# Tuning a minibinder against a bacterial PIN domain protein

The target is a bacterial PIN domain-containing protein.

Target sequence: MRLVLDANEYIFGLGFFKKQSCESLLKFLIDNFPLHSVYICRTIMEEVRANLPLKEFHSFFKFIKIIATIDEDFLIPFELGAKYEIKGLKEADALIAAYTEWVGADVLVTENRHFLNRYRGLPFKVLTAEECLKLI

Starting binder sequence: RPRRPRLLRLELEGTSPATVRWARRRLERAAERLGVPVDELALENPDLMEVLPRLVAEYEDGSVVTLEKSDGRVRITRRDP

A model of the two together, with the target as the first chain:
């Protein structure tokens, strides 16, 4: 599967306050590499950087270098980002949705599912880490 | 390496007001993060000019760069301080 993980998946998977589902998802993705493709843009990386202590950020960076494709977010089509913002997503969520669509991901993994699930006809599924683990 | 002049003003013309607002935020943030002039970012991806046919960047040193797309070509006009 092609996956985009929200910054909170990494923060709760690797950070001081862990969620078991997020930790288990990250472990599954590395243990089963290259079965699933992970995509991350610079804006997600910056949010993780801002919310992880230095040691945990180094672990995150090593993890991403192994399993993920890193993209420059200014190359995401501007009309795609604007589309999601017009639909009512705040800027950060509109960017993540636009990125997820642009890379042709099957799933966006996020714990803020209710916000993103307000929109019908998304070209990708929105799942929590727990729900994603049941699917993969 | 000497830092590039800071962006003082960015004027955009684009396909819609929503797209222009989105593009402004993205370009300004990317230019700041990368330490690259915004007009150079636009030239790295010529398809940006399909959506933004005109871009005017005024920099802190007083220089002004204008990018204009017409007939599939990008024209660059630079006015030095």
């Amino acid at each position: 599967m092609r996956l985009v993980l929200d910054a909170n998946e990494y923060i709760f998977g690797l950070g001081f306050f862990k969620k078991q589902s997020c930790e288990s998802l990250l472990k599954f993705l590395i243990d089963n590499f290259p079965l699933h493709s992970v995509y991350i843009c610079r804006t997600i990386m910056e949010e993780v950087r801002a919310n992880l202590p230095l040691k945990e950020f180094h672990s995150f960076f090593k993890f991403i270098k192994i399993i993920a494709t890193i993209d420059e977010d200014f190359l995401i089509p501007f009309e795609l980002g604007a589309k999601y913002e017009i639909k009512g997503l705040k800027e950060a969520d509109a960017l993540i949705a636009a990125y997820t669509e642009w890379v042709g991901a099957d799933v966006l993994v996020t714990e803020n599912r209710h916000f993103l699930n307000r929109y019908r006809g998304l070209p990708f599924k929105v799942l929590t880490a727990e729900e994603c683990l049941k699917l993969i | 390496r000497p830092r590039r002049p800071r962006l003082l003003r960015l004027e955009l013309e684009g396909t819609s007001p929503a797209t222009v607002r989105w593009a402004r935020r993205r370009l300004e943030r990317a230019a700041e993060r990368l330490g690259v002039p915004v007009d150079e970012l636009a030239l790295e991806n010529p398809d940006l000019m399909e959506v933004l046919p005109r871009l005017v960047a005024e920099y802190e040193d007083g220089s002004v760069v204008t990018l204009e797309k017409s007939d599939g070509r990008v024209r660059i006009t630079r006015r030095d301080p």

Every structure and outcome here comes from a computational prediction, not from a measurement.

## Step 1: Ala23 to Ile, Arg33 to Lys

For this binder, replacing Ala23 with Ile and Arg33 with Lys is predicted to hinder binding severely. In the parent sequence, the best design so far, Ala23 rests on target Phe78, and Arg33 forms salt bridges with target Glu72 and Asp73. The variant cannot be placed reliably, so crowding by the larger isoleucine is only a possible cause.

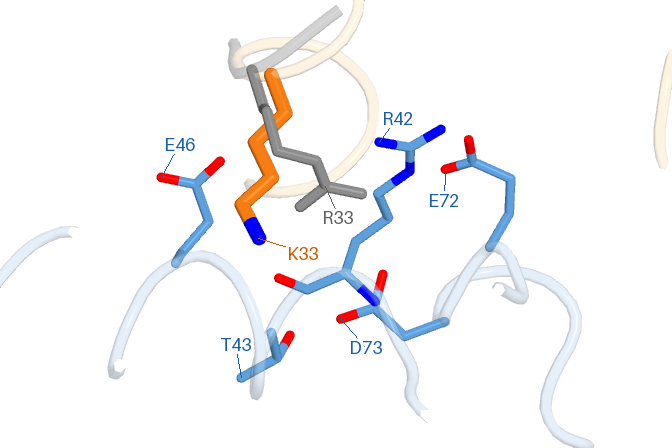
Arg33 to Lys, with the old side chain gray, the new one orange, and target residues including Arg42, Glu72 and Asp73 blue. Each close-up shows one of several predicted models, with close polar atoms joined by dashes; the discussion ignores those that don't recur across predictions.

## Step 2: Ala18 to Tyr, Leu27 to Ile

With Ala18 to Tyr and Leu27 to Ile, predicted affinity falls sharply. Beforehand, Ala18 touches target Ile86 and Leu27 touches target Phe78; afterward, no dependable complex emerges. Tyrosine may be too bulky, or isoleucine, which branches near the backbone, may suit the binder's first helix poorly.

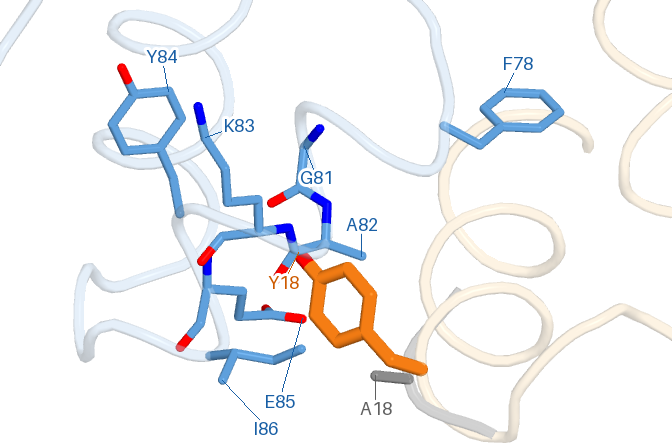
Ala18 to Tyr near target Ala82, Glu85 and Ile86.

## Step 3: Thr15 to Ala, Val51 to Thr

With Thr15 to Ala and Val51 to Thr in place, the modelled binder engages the target better than the parent sequence does. Loop residue Thr15 gives up a hydrogen bond to target Glu79, and Val51, in the third helix, gives up contact with target Phe78. Neither new residue finds a lasting partner, so the contacts do not explain the gain. Both replacements carry forward.

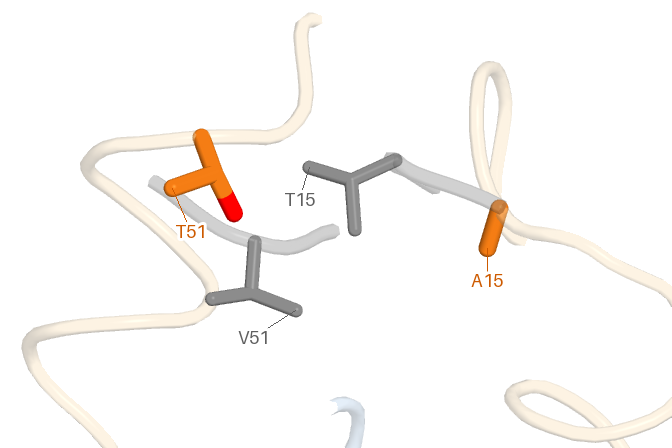
Val51 to Thr and Thr15 to Ala, with no target residue near enough to draw.

## Step 4: Arg25 to His, Ala30 to Ile

Incorporating Arg25 to His and Ala30 to Ile is expected to reduce affinity. Arg25 pairs with target Glu85 and Glu91, whereas the shorter, mostly neutral histidine reaches only Glu91, hydrogen-bonding to it. Ile30 keeps alanine's contact with target Phe74 and adds Asp73, but this may not repay the lost charge pairing. Neither replacement is kept.

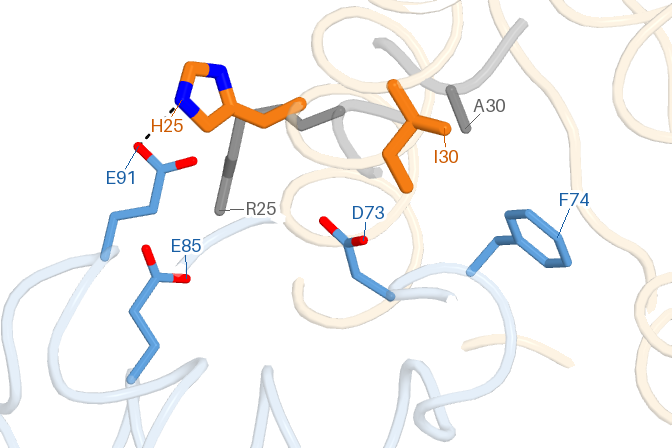
Arg25 to His and Ala30 to Ile beside target Asp73, Phe74, Glu85 and Glu91.

## Step 5: Leu27 to Lys, Arg29 to Glu, Arg33 to Asn

By the model's reckoning, the variant with Leu27 to Lys, Arg29 to Glu and Arg33 to Asn binds far more weakly than the parent sequence. Its placement is uncertain, but the old contacts suggest reasons. Lysine puts a charge where leucine meets the nonpolar ring of target Phe78, and the arginines that pair with target Glu91 and Glu72 are gone.

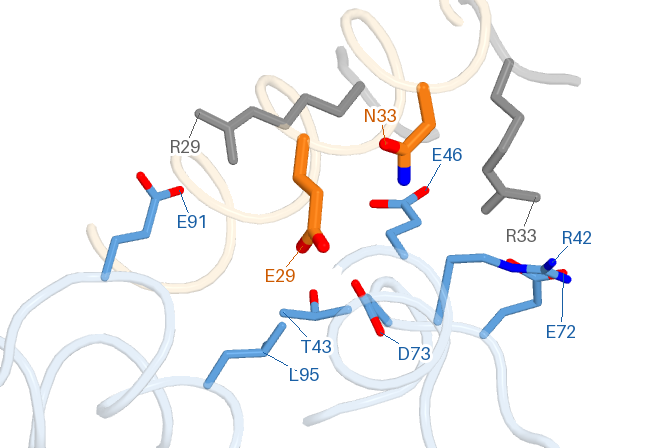
Arg33 to Asn and Arg29 to Glu near target Arg42, Glu72 and Glu91.

## Step 6: Leu27 to Phe, Asn45 to Phe

Leu27 to Phe and Asn45 to Phe are evaluated together, and the predicted effect on binding is strongly unfavorable. Phe27 retains leucine's contact with target Phe78 and adds Phe74. In a binder loop, Asn45 only grazes target Phe74 and Leu75, while Phe45 lies against Glu72 and Phe74. This added packing leaves the loss unexplained.

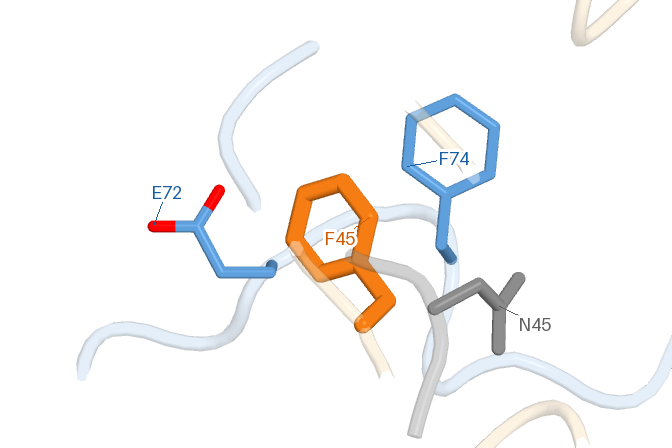
Asn45 to Phe beside target Glu72 and Phe74.

## Step 7: Ala23 to Gly, Glu44 to Arg

For this binder, Ala23 to Gly with Glu44 to Arg is predicted to help binding. Without its methyl group, position 23 only brushes target Phe78, which now meets Leu12 on the binder's first strand. Binder Arg26 loses its salt bridge to target Asp73, and position 44 has no consistent contact before or after.

Glycine may leave the ring more room, or the charge reversal may suit this acidic surface from a distance. Both replacements join the parent sequence.

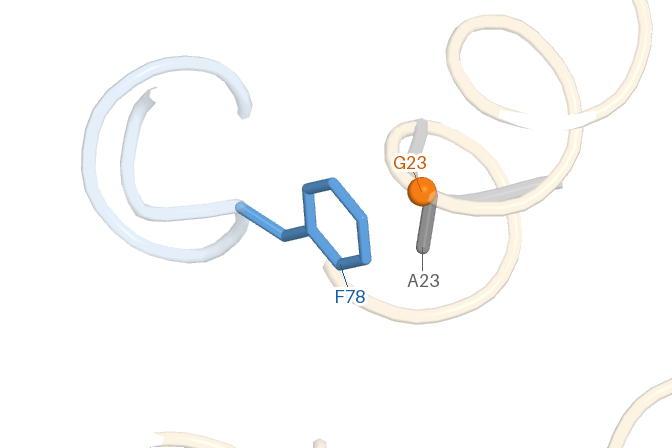
Ala23 to Gly beside target Phe78.

## Step 8: Arg29 to Glu, Arg33 to Gln

With Arg29 to Glu and Arg33 to Gln, computed affinity falls. Position 29 loses its salt bridge to target Glu91. Position 33 loses those to target Glu46 and Glu72, keeping just a faint touch on Arg42. Making the binder more negative probably works against it here.

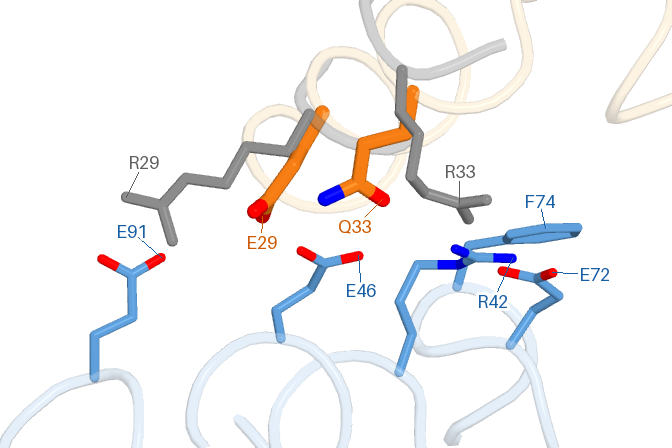
Arg33 to Gln and Arg29 to Glu near target Arg42, Glu46, Glu72 and Glu91.

## Step 9: Arg26 to Gln, Leu48 to Glu

With Arg26 to Gln and Leu48 to Glu in place, predicted engagement is far worse than with the parent sequence. Arg26 lies along target Phe74, Phe78 and Leu95 and pairs with Glu91; glutamine offers only a hydrogen bond to Glu91. Position 48 moves from target Phe78 to Leu75, and the binder shifts. Lost nonpolar cover over Phe78 is a plausible cause.

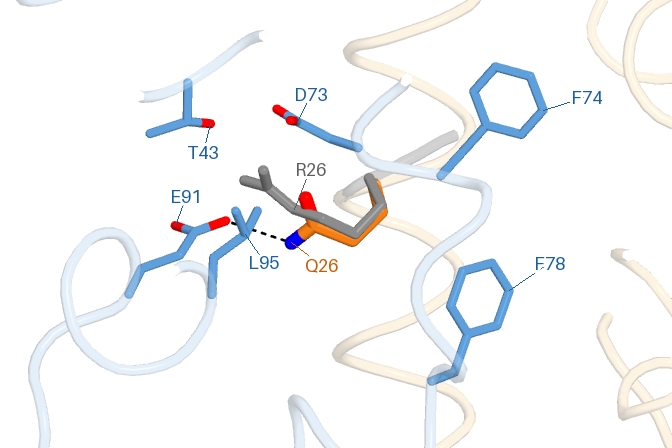
Arg26 to Gln among target Phe74, Phe78, Glu91 and Leu95.

## Step 10: Trp22 to Ile, Arg25 to Tyr

Incorporating Trp22 to Ile and Arg25 to Tyr is expected to reduce affinity greatly. Trp22 spreads across target Phe78, Gly81, Ala82, Glu85, Glu91, Ala94 and Leu95, while Arg25 pairs with the glutamates among them. The variant yields no trustworthy arrangement. Isoleucine probably cannot cover what tryptophan's broad ring does, and tyrosine lacks arginine's charge.

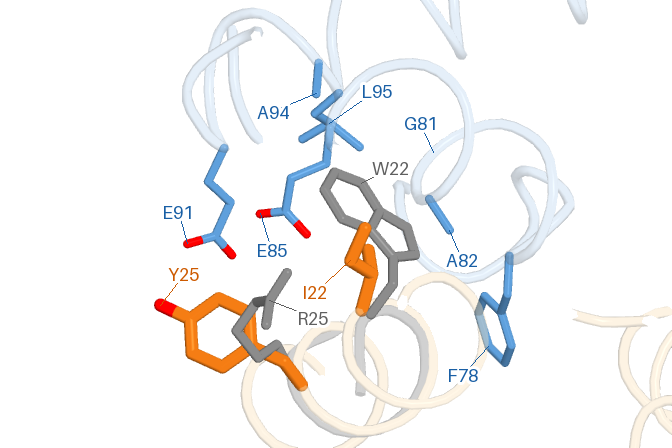
Trp22 to Ile and Arg25 to Tyr near target Phe78, Glu85, Glu91 and Leu95.

## Step 11: Arg26 to Ile, Arg29 to Lys, Asp80 to Arg

By the model's reckoning, the variant with Arg26 to Ile, Arg29 to Lys and Asp80 to Arg is a stronger binder than the parent sequence. Ile26 sits against target Asp73 and Phe74, giving up arginine's contacts with Phe78 and Leu95. Positions 26 and 29 both stop pairing with target Glu91, and neither Lys29 nor loop position 80 holds a steady contact.

A compact nonpolar neighbor may suit Phe74, or removing an acid may help at long range, but the contacts do not settle it. All three replacements carry forward.

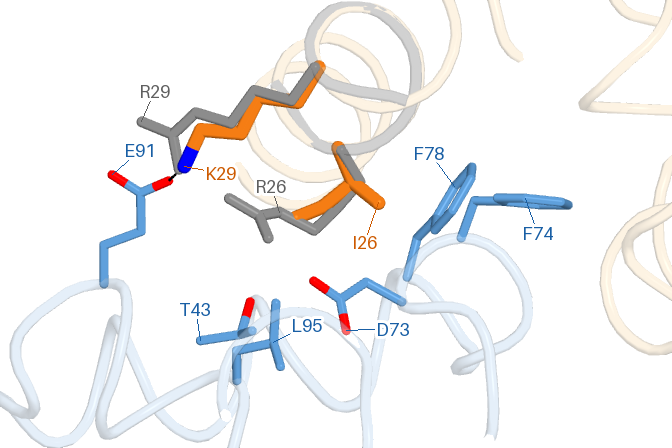
Arg26 to Ile and Arg29 to Lys near target Asp73, Phe74 and Glu91.

## Step 12: Leu41 to Met, Pro46 to Gly, Leu48 to Phe

For Leu41 to Met, Pro46 to Gly and Leu48 to Phe, the computed verdict on binding is strongly unfavorable. In the parent sequence, Leu41 touches target Phe74, Leu48 touches Phe78, and Pro46 skims Leu75. The variant has no convincing position on the target. The leucines' substitutes may fit poorly, or glycine may loosen the third helix.

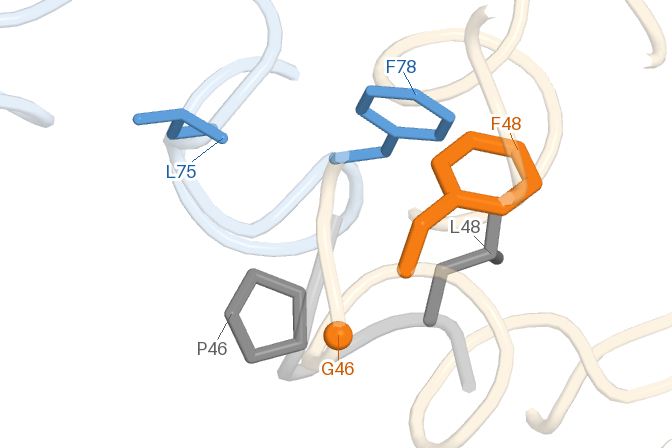
Leu48 to Phe and Pro46 to Gly near target Leu75 and Phe78.

## Step 13: Leu27 to Val, Ala30 to Gln, Asn45 to Met

For this binder, Leu27 to Val, Ala30 to Gln and Asn45 to Met are predicted to hinder binding badly. Positions 27 and 30 still meet target Phe78 and Phe74, respectively. Asn45, however, by now hydrogen-bonds to the backbone of target Phe74, and methionine trades that for packing against Phe74 and Phe78. Binder Arg33 also loses its salt bridge to target Glu72. These polar losses may contribute.

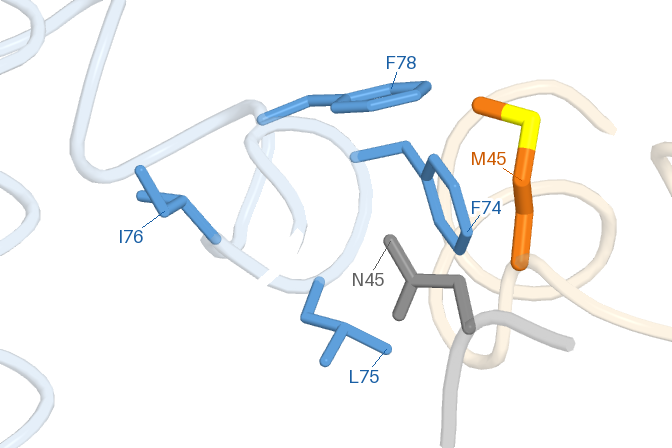
Asn45 to Met beside target Phe74, Leu75, Ile76 and Phe78.

## Step 14: Thr19 to Asn, Arg25 to Asp, Lys29 to Arg

With Thr19 to Asn, Arg25 to Asp and Lys29 to Arg, modelled affinity falls steeply. In the parent sequence, Thr19 rests against target Phe78 and Glu79, and Lys29 has no regular partner. The new contacts are too uncertain to read, but Asp25 would likely repel target Glu85 and Glu91, the acids that Arg25 attracts.

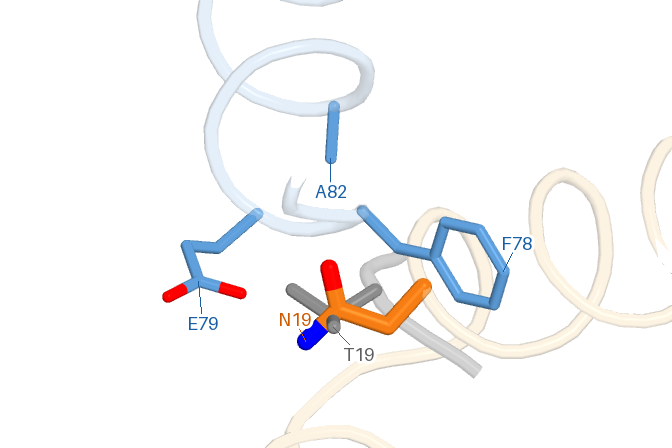
Thr19 to Asn near target Phe78, Glu79 and Ala82.

## Step 15: Ile26 to Lys, Leu34 to Arg

With Ile26 to Lys and Leu34 to Arg in place, the target is predicted to be engaged less well than by the parent sequence. Lys26 leaves target Asp73 and Phe74 for Leu95 and a salt bridge with Glu91. Where Leu34 hardly reaches target Phe74, Arg34 leans on it and pairs with Glu72, but also approaches the positive Arg42. That repulsion, along with binder Asn45's lost hydrogen bond, may outweigh the new salt bridges.

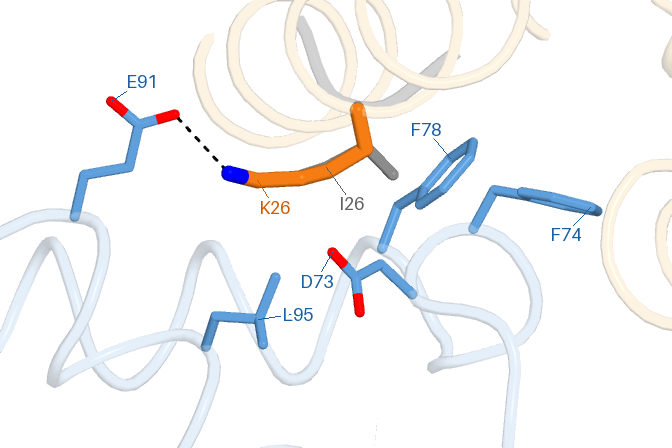
Ile26 to Lys among target Asp73, Phe74, Glu91 and Leu95.

## Step 16: Leu27 to Met, Pro46 to Phe

Incorporating Leu27 to Met and Pro46 to Phe is expected to cut affinity sharply. Met27 still meets target Phe78, while Phe46 loses proline's light touch on Leu75. Target Phe74 loses both its hydrogen bond from binder Asn45 and its contact with binder Arg44, which the parent sequence has by now. Perhaps the rigid proline holds these neighbors in position.

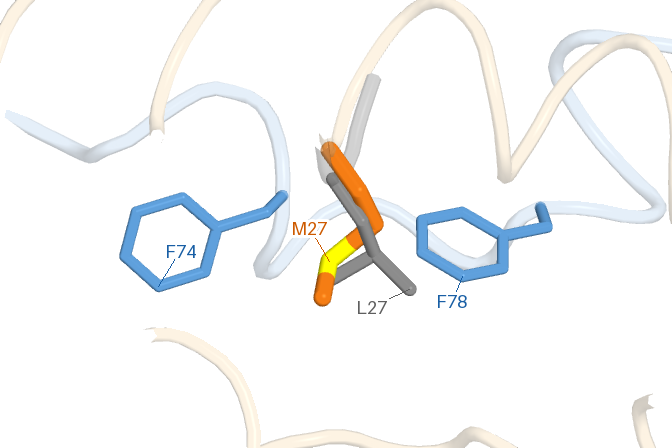
Leu27 to Met beside target Phe74 and Phe78.

## Step 17: Ile26 to Val, Leu27 to Glu

By the model's reckoning, the variant with Ile26 to Val and Leu27 to Glu is a much weaker binder than the parent sequence. Position 26 switches from target Asp73 and Phe74 to Phe78, and Glu27 takes leucine's place against that same ring. Shielding a charge from water without a partner is costly, which could explain the drop.

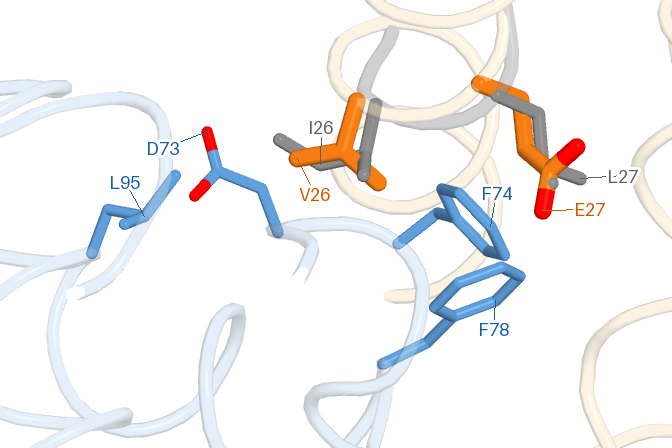
Ile26 to Val and Leu27 to Glu near target Asp73, Phe74 and Phe78.

## Step 18: Gly23 to Ile, Leu41 to Ile, Asp47 to Lys

Gly23 to Ile, Leu41 to Ile and Asp47 to Lys are assessed together, and the binding prediction is strongly unfavorable. Ile41 stays on target Phe74, while Lys47 loses aspartate's contact with Pro77. Ile23 presses on target Phe78, but binder Leu12, Thr19 and Trp22 lose touch with target Phe78, Glu79 and Ala82, respectively. Bulk at position 23 may wedge the surfaces apart, which would also fit step 1.

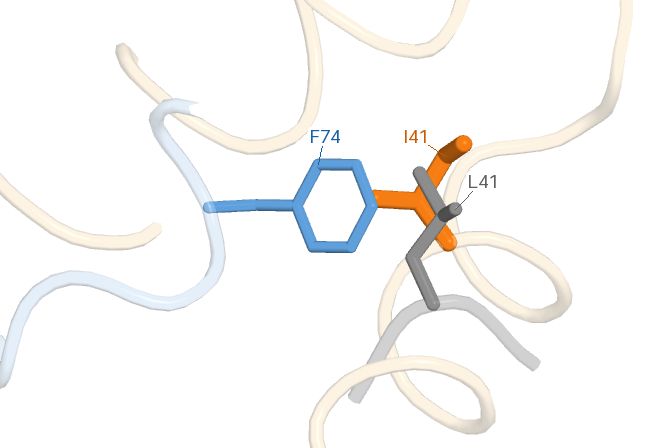
Leu41 to Ile beside target Phe74.

## Step 19: Ala18 to Asn, Asp47 to Glu

For this binder, Ala18 to Asn with Asp47 to Glu is predicted to hinder binding. Asn18 sits more firmly against target Ile86 than alanine does, but Glu47 leaves Pro77 and only grazes Leu75. Nearby, binder Asn45 loses its hydrogen bond to target Phe74, suggesting that even a conservative replacement may disturb this region.

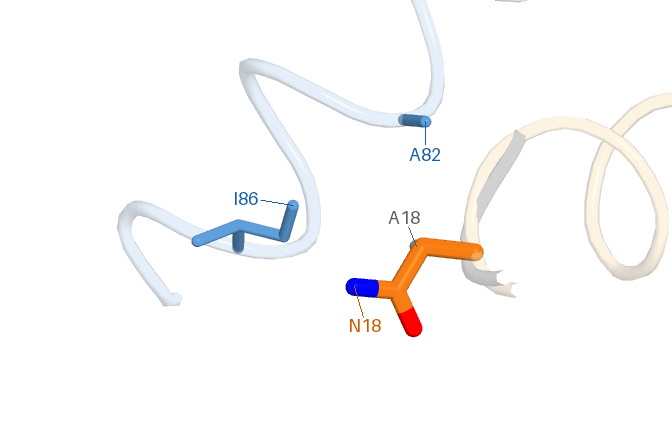
Ala18 to Asn beside target Ala82 and Ile86.

## What the predictions favor

The best design comes from step 11 and is predicted to bind far better than the start. It carries Thr15 to Ala, Ala23 to Gly, Arg26 to Ile, Arg29 to Lys, Glu44 to Arg, Val51 to Thr and Asp80 to Arg.

Final binder sequence: RPRRPRLLRLELEGASPATVRWGRRILEKAAERLGVPVDELALRNPDLMETLPRLVAEYEDGSVVTLEKSDGRVRITRRRP

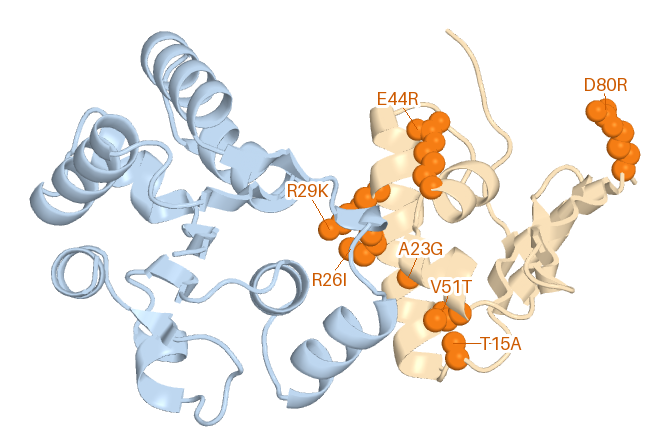
The final complex, with the target pale blue, the binder pale orange, and side chains that differ from the start as orange spheres.

Because replacements always come in groups, preferences at single positions are inferences. The predictions favor well-fitted nonpolar cover for target Phe74 and Phe78. Binder Leu12, Thr19, Trp22, Leu27 and Leu48 surround Phe78, with the broad ring of Trp22 extending toward Leu95 and a tiny residue at position 23 leaving room. Binder Ile26, Ala30, Leu41 and Arg44 cover Phe74.

Around that core, they favor arginine at binder position 25 for target Glu85 and Glu91, and at 33 for Glu72. Short polar residues suit positions 45 and 47, where asparagine bonds to the target backbone and aspartate meets target Pro77.

They argue against bulk at position 23, acids facing the target's glutamates, and charges in place of the leucines on Phe78. Leu27 looks best left alone, since every variant replacing it is predicted to bind far worse. Extra packing or a new salt bridge does not by itself improve the prediction, especially when existing contacts are disturbed.